# Side-chain replacements in a minibinder for UPF0102 protein CMO40_08860

The starting design was a helical minibinder of 93 residues, and its target was UPF0102 protein CMO40_08860. All structures and binding outcomes described here were computed predictions rather than measurements.

Target sequence: MNDPARKKMVFRTLQLRFSPSLNRPCRTAGKNHLAIGALGEKIARVHLRAAGRRILSCNFRAPRGGEVDIVARDGKTLTFVEVKTRTSREFGRPLDAVNNRKKQLMQRGAQEWLRLLGTRDLPWRFDVAEVILLEGEKPSIHIVEDVVC

Starting design: MKKKKSKKEKIKEDLEIDLIILFVLFKHAKNPKDIKQAYDLLEEIAEESPDKKELKKIAKSQSHKFPPKYQKEFNEFVDEFFEELEKQEKKRR

A model of the two together, with the target as the first chain:
């Protein structure tokens, strides 16, 4: 009676039909990196909306150098979401060591976003959306809620 | 003592929270990218609202609670959004 089909990310058919080509040359990795990141962010937004969150801001940049990939309201809770896009199932270290600068930027961005709200006291948390884009496969996404950033 | 709120009252409260957030984003916008984020939020609110005319009325009525120096610009922003939404709905026919 577990309903994994409801937990399985339904990438909306209309918005996900443009899956990337499988035959990319290695020499274009820099260009593909930016495009892959943008696709991952689009997938995350679609998934978060399907899960019932209200997207409030995308790619927020604070004046003093904070960044938040997605700000979304989950009920009355503000969620500050970092999107991590991967192109392999390789274990290890997707979020921690490589992203220390991003963690600092996200913390500053969240603080500025909360400052803009002023005295309104909404609960908040940090989340990570891990998007996996494997050649020949449909995209998959995992939301890790309430992470230490 | 407190009564359980109706479904309609909960929807209105959520809408008012979103409109306050919208105003904050609009008030602090400094460049076209910031305005786009406020536009995208209003688009999100409108997609989930069953009565877009009522949404527009509520959004404009909320602006009377803001400092006068922001009311005109915010009302123009709301008007432009719903004019564009109406144009896009006509193109789908």

The binder rested on the target through its first two helices. On helix 1, D18 formed salt bridges with target R54 and R73, I21 lay against target L56 and W113, and V24 and H28 touched target L116. On helix 2, Q37 hydrogen-bonded to target S57 and the C58 backbone. Binder L41, E44, I45 and E48 gathered around target R54, with E44 also pairing with target R49.

Step 1. Relative to the starting design, D18Q, I21R and K30G together made a poorer predicted binder, with no reliable placement on the target. Q18 removed the charge that had paired with target R54 and R73, while R21 brought a charge to hydrophobic target L56 and W113. Either may have hurt, as may the loop glycine at binder position 30.

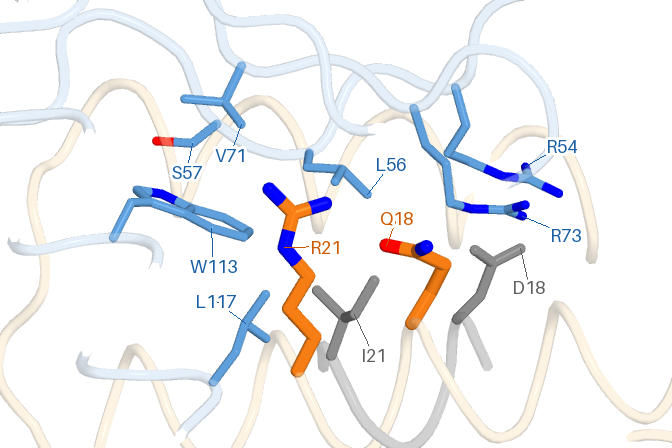
I21R and D18Q overlaid near target R54, L56, R73 and W113, with old side chains gray, new ones orange and target residues blue. Only one of the repeated predictions is pictured each time, with dashes for its possible hydrogen bonds; the text goes by what most predictions agree on, which may be fewer bonds.

Step 2. The L25A and E48A variant was predicted to be less able to bind, and its position was uncertain. On helix 1, L25 had only grazed target L56 and W113, whereas E48 had formed a salt bridge with target R54. Alanine probably preserved neither contact, though the two effects could not be separated.

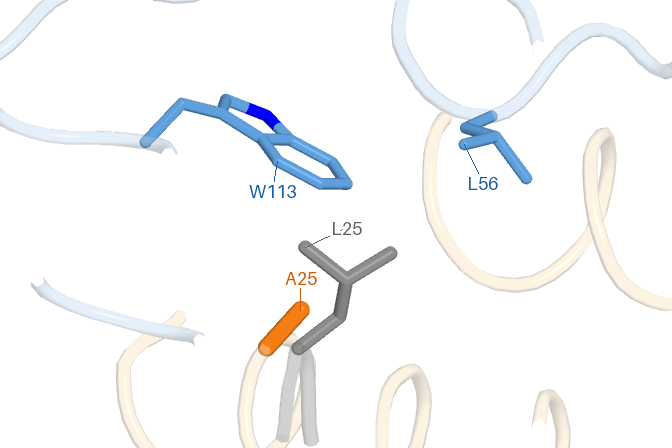
L25A overlaid beside target L56 and W113.

Step 3. For this binder, I45R with E48D hindered predicted binding and left no dependable pose. Both original residues had contacted target R54. Arginine at binder position 45 may have repelled it, while aspartate at least retained the complementary charge.

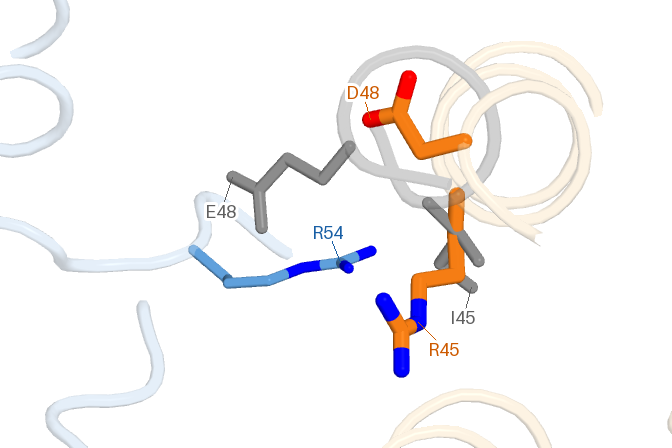
I45R and E48D beside target R54.

Step 4. Compared with the starting design, D18N, Q37E and E44M gave a poorer modelled binder that could not be placed with confidence. The replacements removed acids paired with target R49, R54 and R73, along with the amide bonded to target S57 and C58. Losing this polar network was a plausible cause.

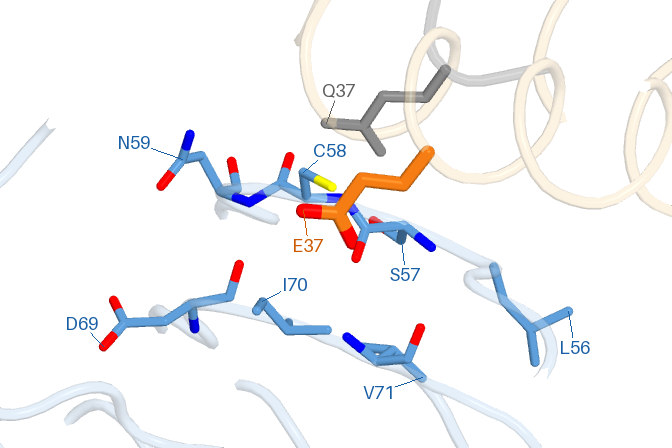
Q37E overlaid near target S57, C58, N59 and D69.

Step 5. The K36G variant was expected to bind less well, and no convincing pose emerged. Binder K36 had made no consistent target contact, so contacts did not explain the result. Glycine's flexibility may have destabilized helix 2.

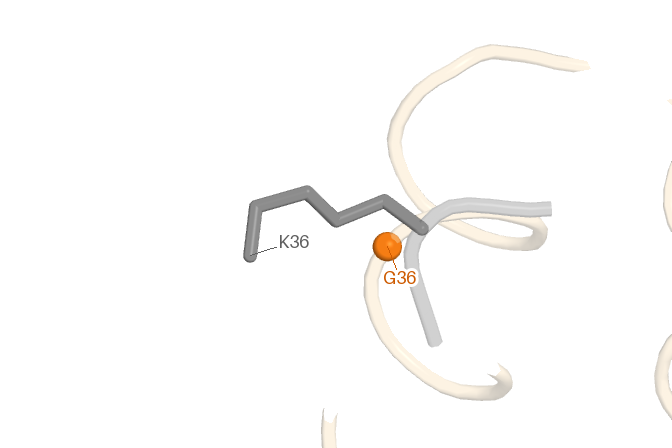
K36G overlaid on the starting pose, with no target residue near enough to draw.

Step 6. L25F hindered computed binding, leaving the binder's placement unresolved. The original leucine had lightly touched target L56 and W113, and a larger, rigid ring may have fitted poorly there.

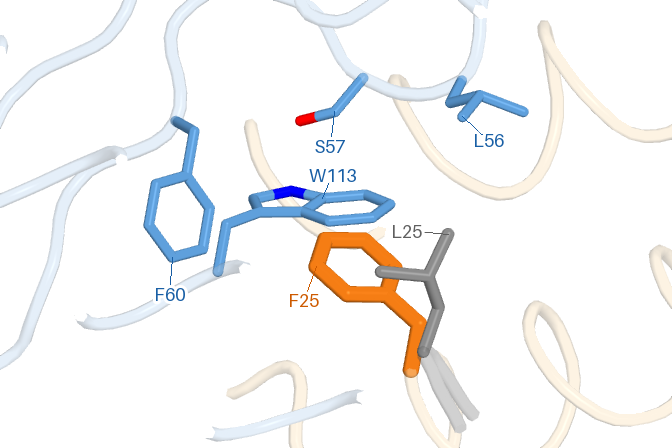
L25F overlaid near target L56, S57, F60 and W113.

Step 7. Relative to the starting design, D18I, V24F and Q37L made a poorer predicted binder with no trustworthy pose. I18 and L37 could not supply the earlier salt bridges and hydrogen bonds, and F24 added bulk where valine had met target L116. Any of these could have contributed. The starting design remained the current lead.

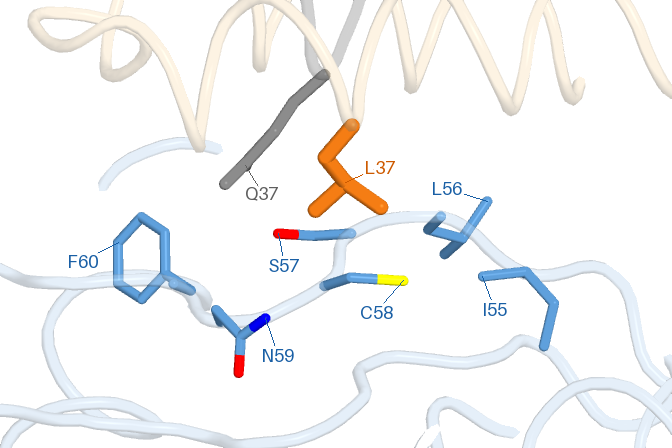
Q37L overlaid near target L56, S57, C58 and N59.

Step 8. The I21V, Y39F and E80L variant was predicted to be better able to bind, and became the current lead. Binder V21 kept the contacts with target L56 and W113. The other two positions had lacked steady contacts, but F39 on helix 2 now met target T13, L14 and R17, and L80 on helix 4 met target F11 and L14. The pose shifted, bringing binder I20, I35 and D40 to target L117, T13 and R17, respectively. More hydrophobic side chains probably suited this helical surface of the target, though no single replacement could be credited.

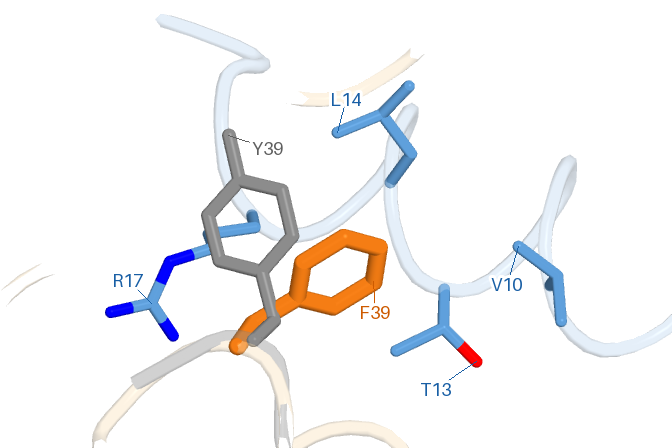
Y39F in the new pose, beside target V10, T13, L14 and R17.

Step 9. For this binder, E44S hindered predicted binding and was dropped. Glutamate had lain against target R49, formed a salt bridge with it and made a backbone hydrogen bond to target R54. Serine bonded only to R54. The lost charge pair apparently outweighed a new contact between binder F81 and target L14.

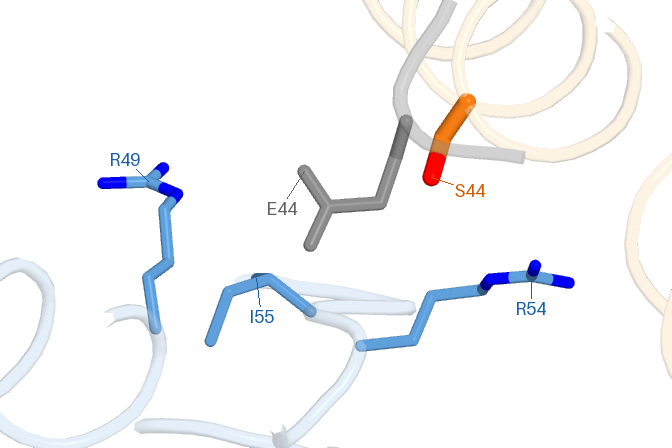
E44S beside target R49, R54 and I55.

Step 10. Relative to the current lead, I20H made a far better predicted binder and was carried forward. Like isoleucine, this helix 1 histidine rested on target L117, but it also hydrogen-bonded to that residue's backbone. Binder D14 gained a salt bridge with target R73 as well. Adding a directional bond without sacrificing packing may explain the large gain.

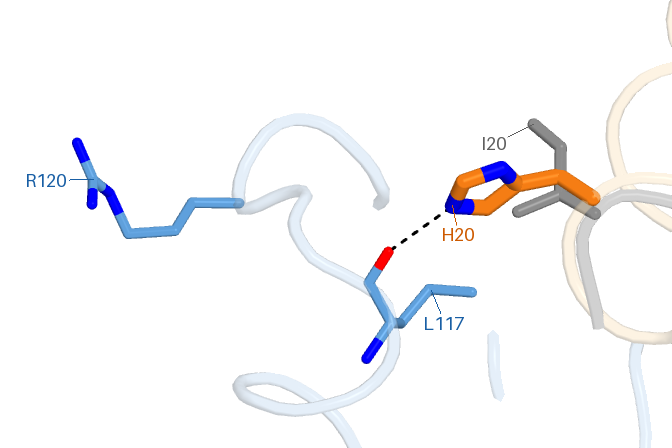
I20H beside target L117 and R120.

Step 11. The E73W and F81M variant was expected to be less able to bind and was set aside. On helix 4, W73 touched target R6 but lost the salt bridge to it, while M81 gave up target F18 and only brushed target V10. The pose shifted, and binder F26, P32 and I35 lost contacts. New ones from binder E43, E47 and E76 apparently did not compensate.

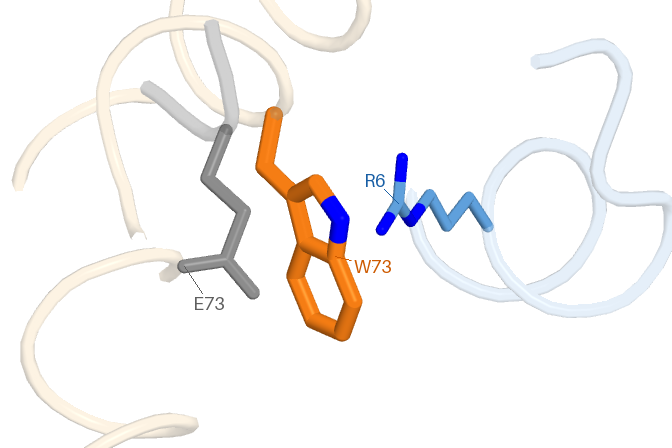
E73W in the new pose, beside target R6.

Step 12. I45L was roughly neutral for predicted binding, so the current lead kept isoleucine. Leucine sat more fully against target R54, which isoleucine had only skimmed. The position seemed to tolerate either aliphatic shape.

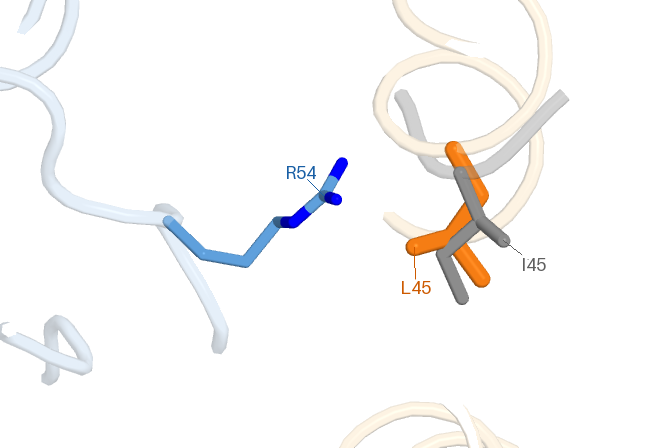
I45L beside target R54.

Step 13. Relative to the current lead, V21F made a far poorer modelled binder and was discarded. The ring kept valine's contacts with target L56 and W113 and also reached target L78, L117 and L122. However, binder H20 lost its packing against target L117, and binder I17 lost target R73. The extra bulk probably displaced useful neighbours despite touching more of the target.

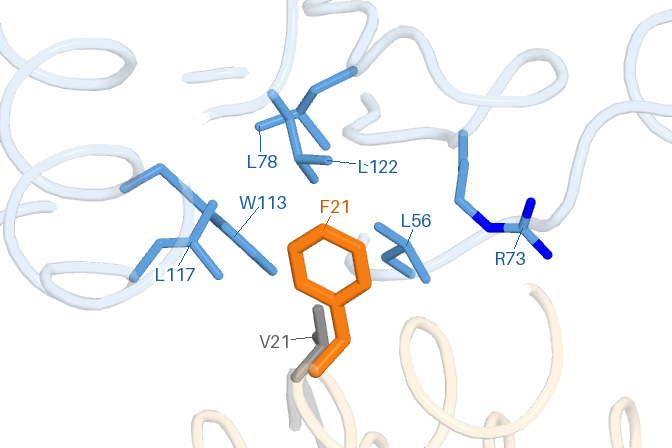
V21F among target L56, R73, L78, W113, L117 and L122.

Step 14. The D14L and P32E variant was predicted to bind better and became the current lead. On helix 1, L14 gave up salt bridges with target R73 and K76 and lay against both residues and target G75. On helix 2, E32 kept proline's contact with target M9 and added target R12. Binder E73 also reached target N2. Broader packing or steadier helices may have helped, but neither replacement was tested alone.

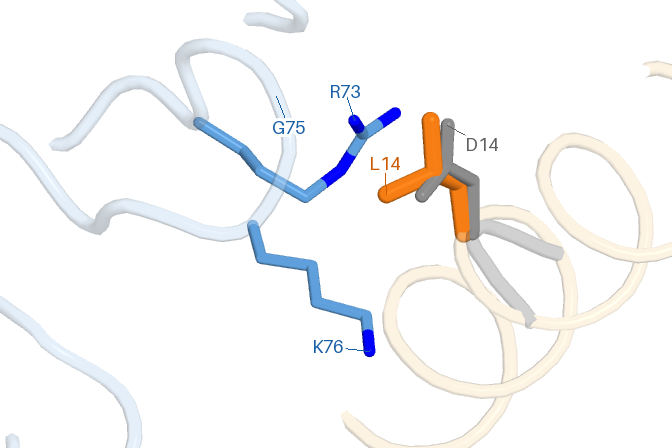
D14L beside target R73, G75 and K76.

Step 15. For this binder, E48D left computed binding about the same and was not adopted. The shorter acid kept the salt bridge with target R54, suggesting that charge mattered more than reach. This pointed to I45R as the likelier problem in step 3, although that step used an earlier lead.

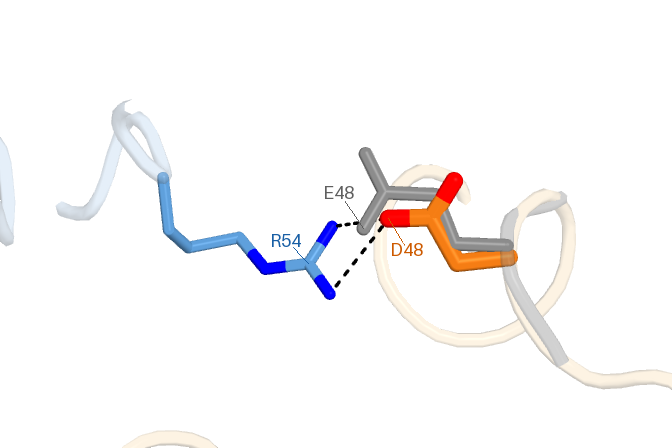
E48D beside target R54.

The best design came from step 14 and carried D14L, I20H, I21V, P32E, Y39F and E80L. Its interface was confidently modelled, and it was predicted to bind far better than the start.

Final design: MKKKKSKKEKIKELLEIDLHVLFVLFKHAKNEKDIKQAFDLLEEIAEESPDKKELKKIAKSQSHKFPPKYQKEFNEFVDLFFEELEKQEKKRR

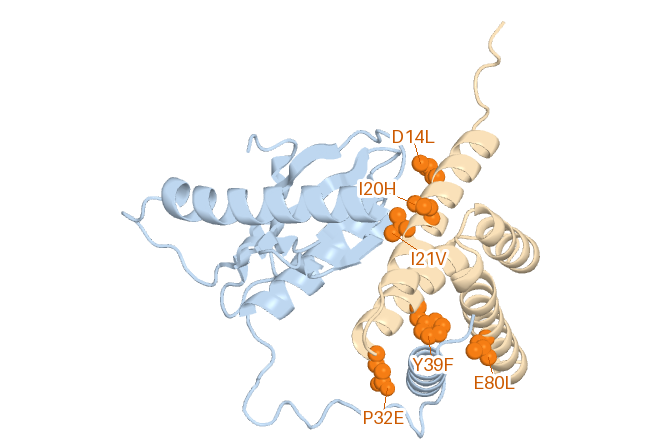
The whole final complex, with the target pale blue, the binder pale orange and side chains that differ from the start as orange spheres.

For this target, the predictions favored acids at binder positions 18, 44 and 48, facing target R49, R54 and R73. The evidence was clearest at 44, while 48 accepted either acid. At the hydrophobic patch of target L56, W113 and L117, they favored a compact aliphatic residue at binder position 21 and, most strongly, a histidine at 20 that could both pack and hydrogen-bond.

Along the target helix from R6 to F18, the favored design combined hydrophobic binder I35, F39, F77 and F81 with acidic D40, E43, E73 and E76, which paired with target R6, K7 and R17. Binder L14, V21, E32, F39 and L80 were supported only in combinations, and L80 was not among the final contacts. The predictions disfavored phenylalanine at binder positions 21 and 25, glycine at 36, and most variants that removed an acid paired with a target arginine.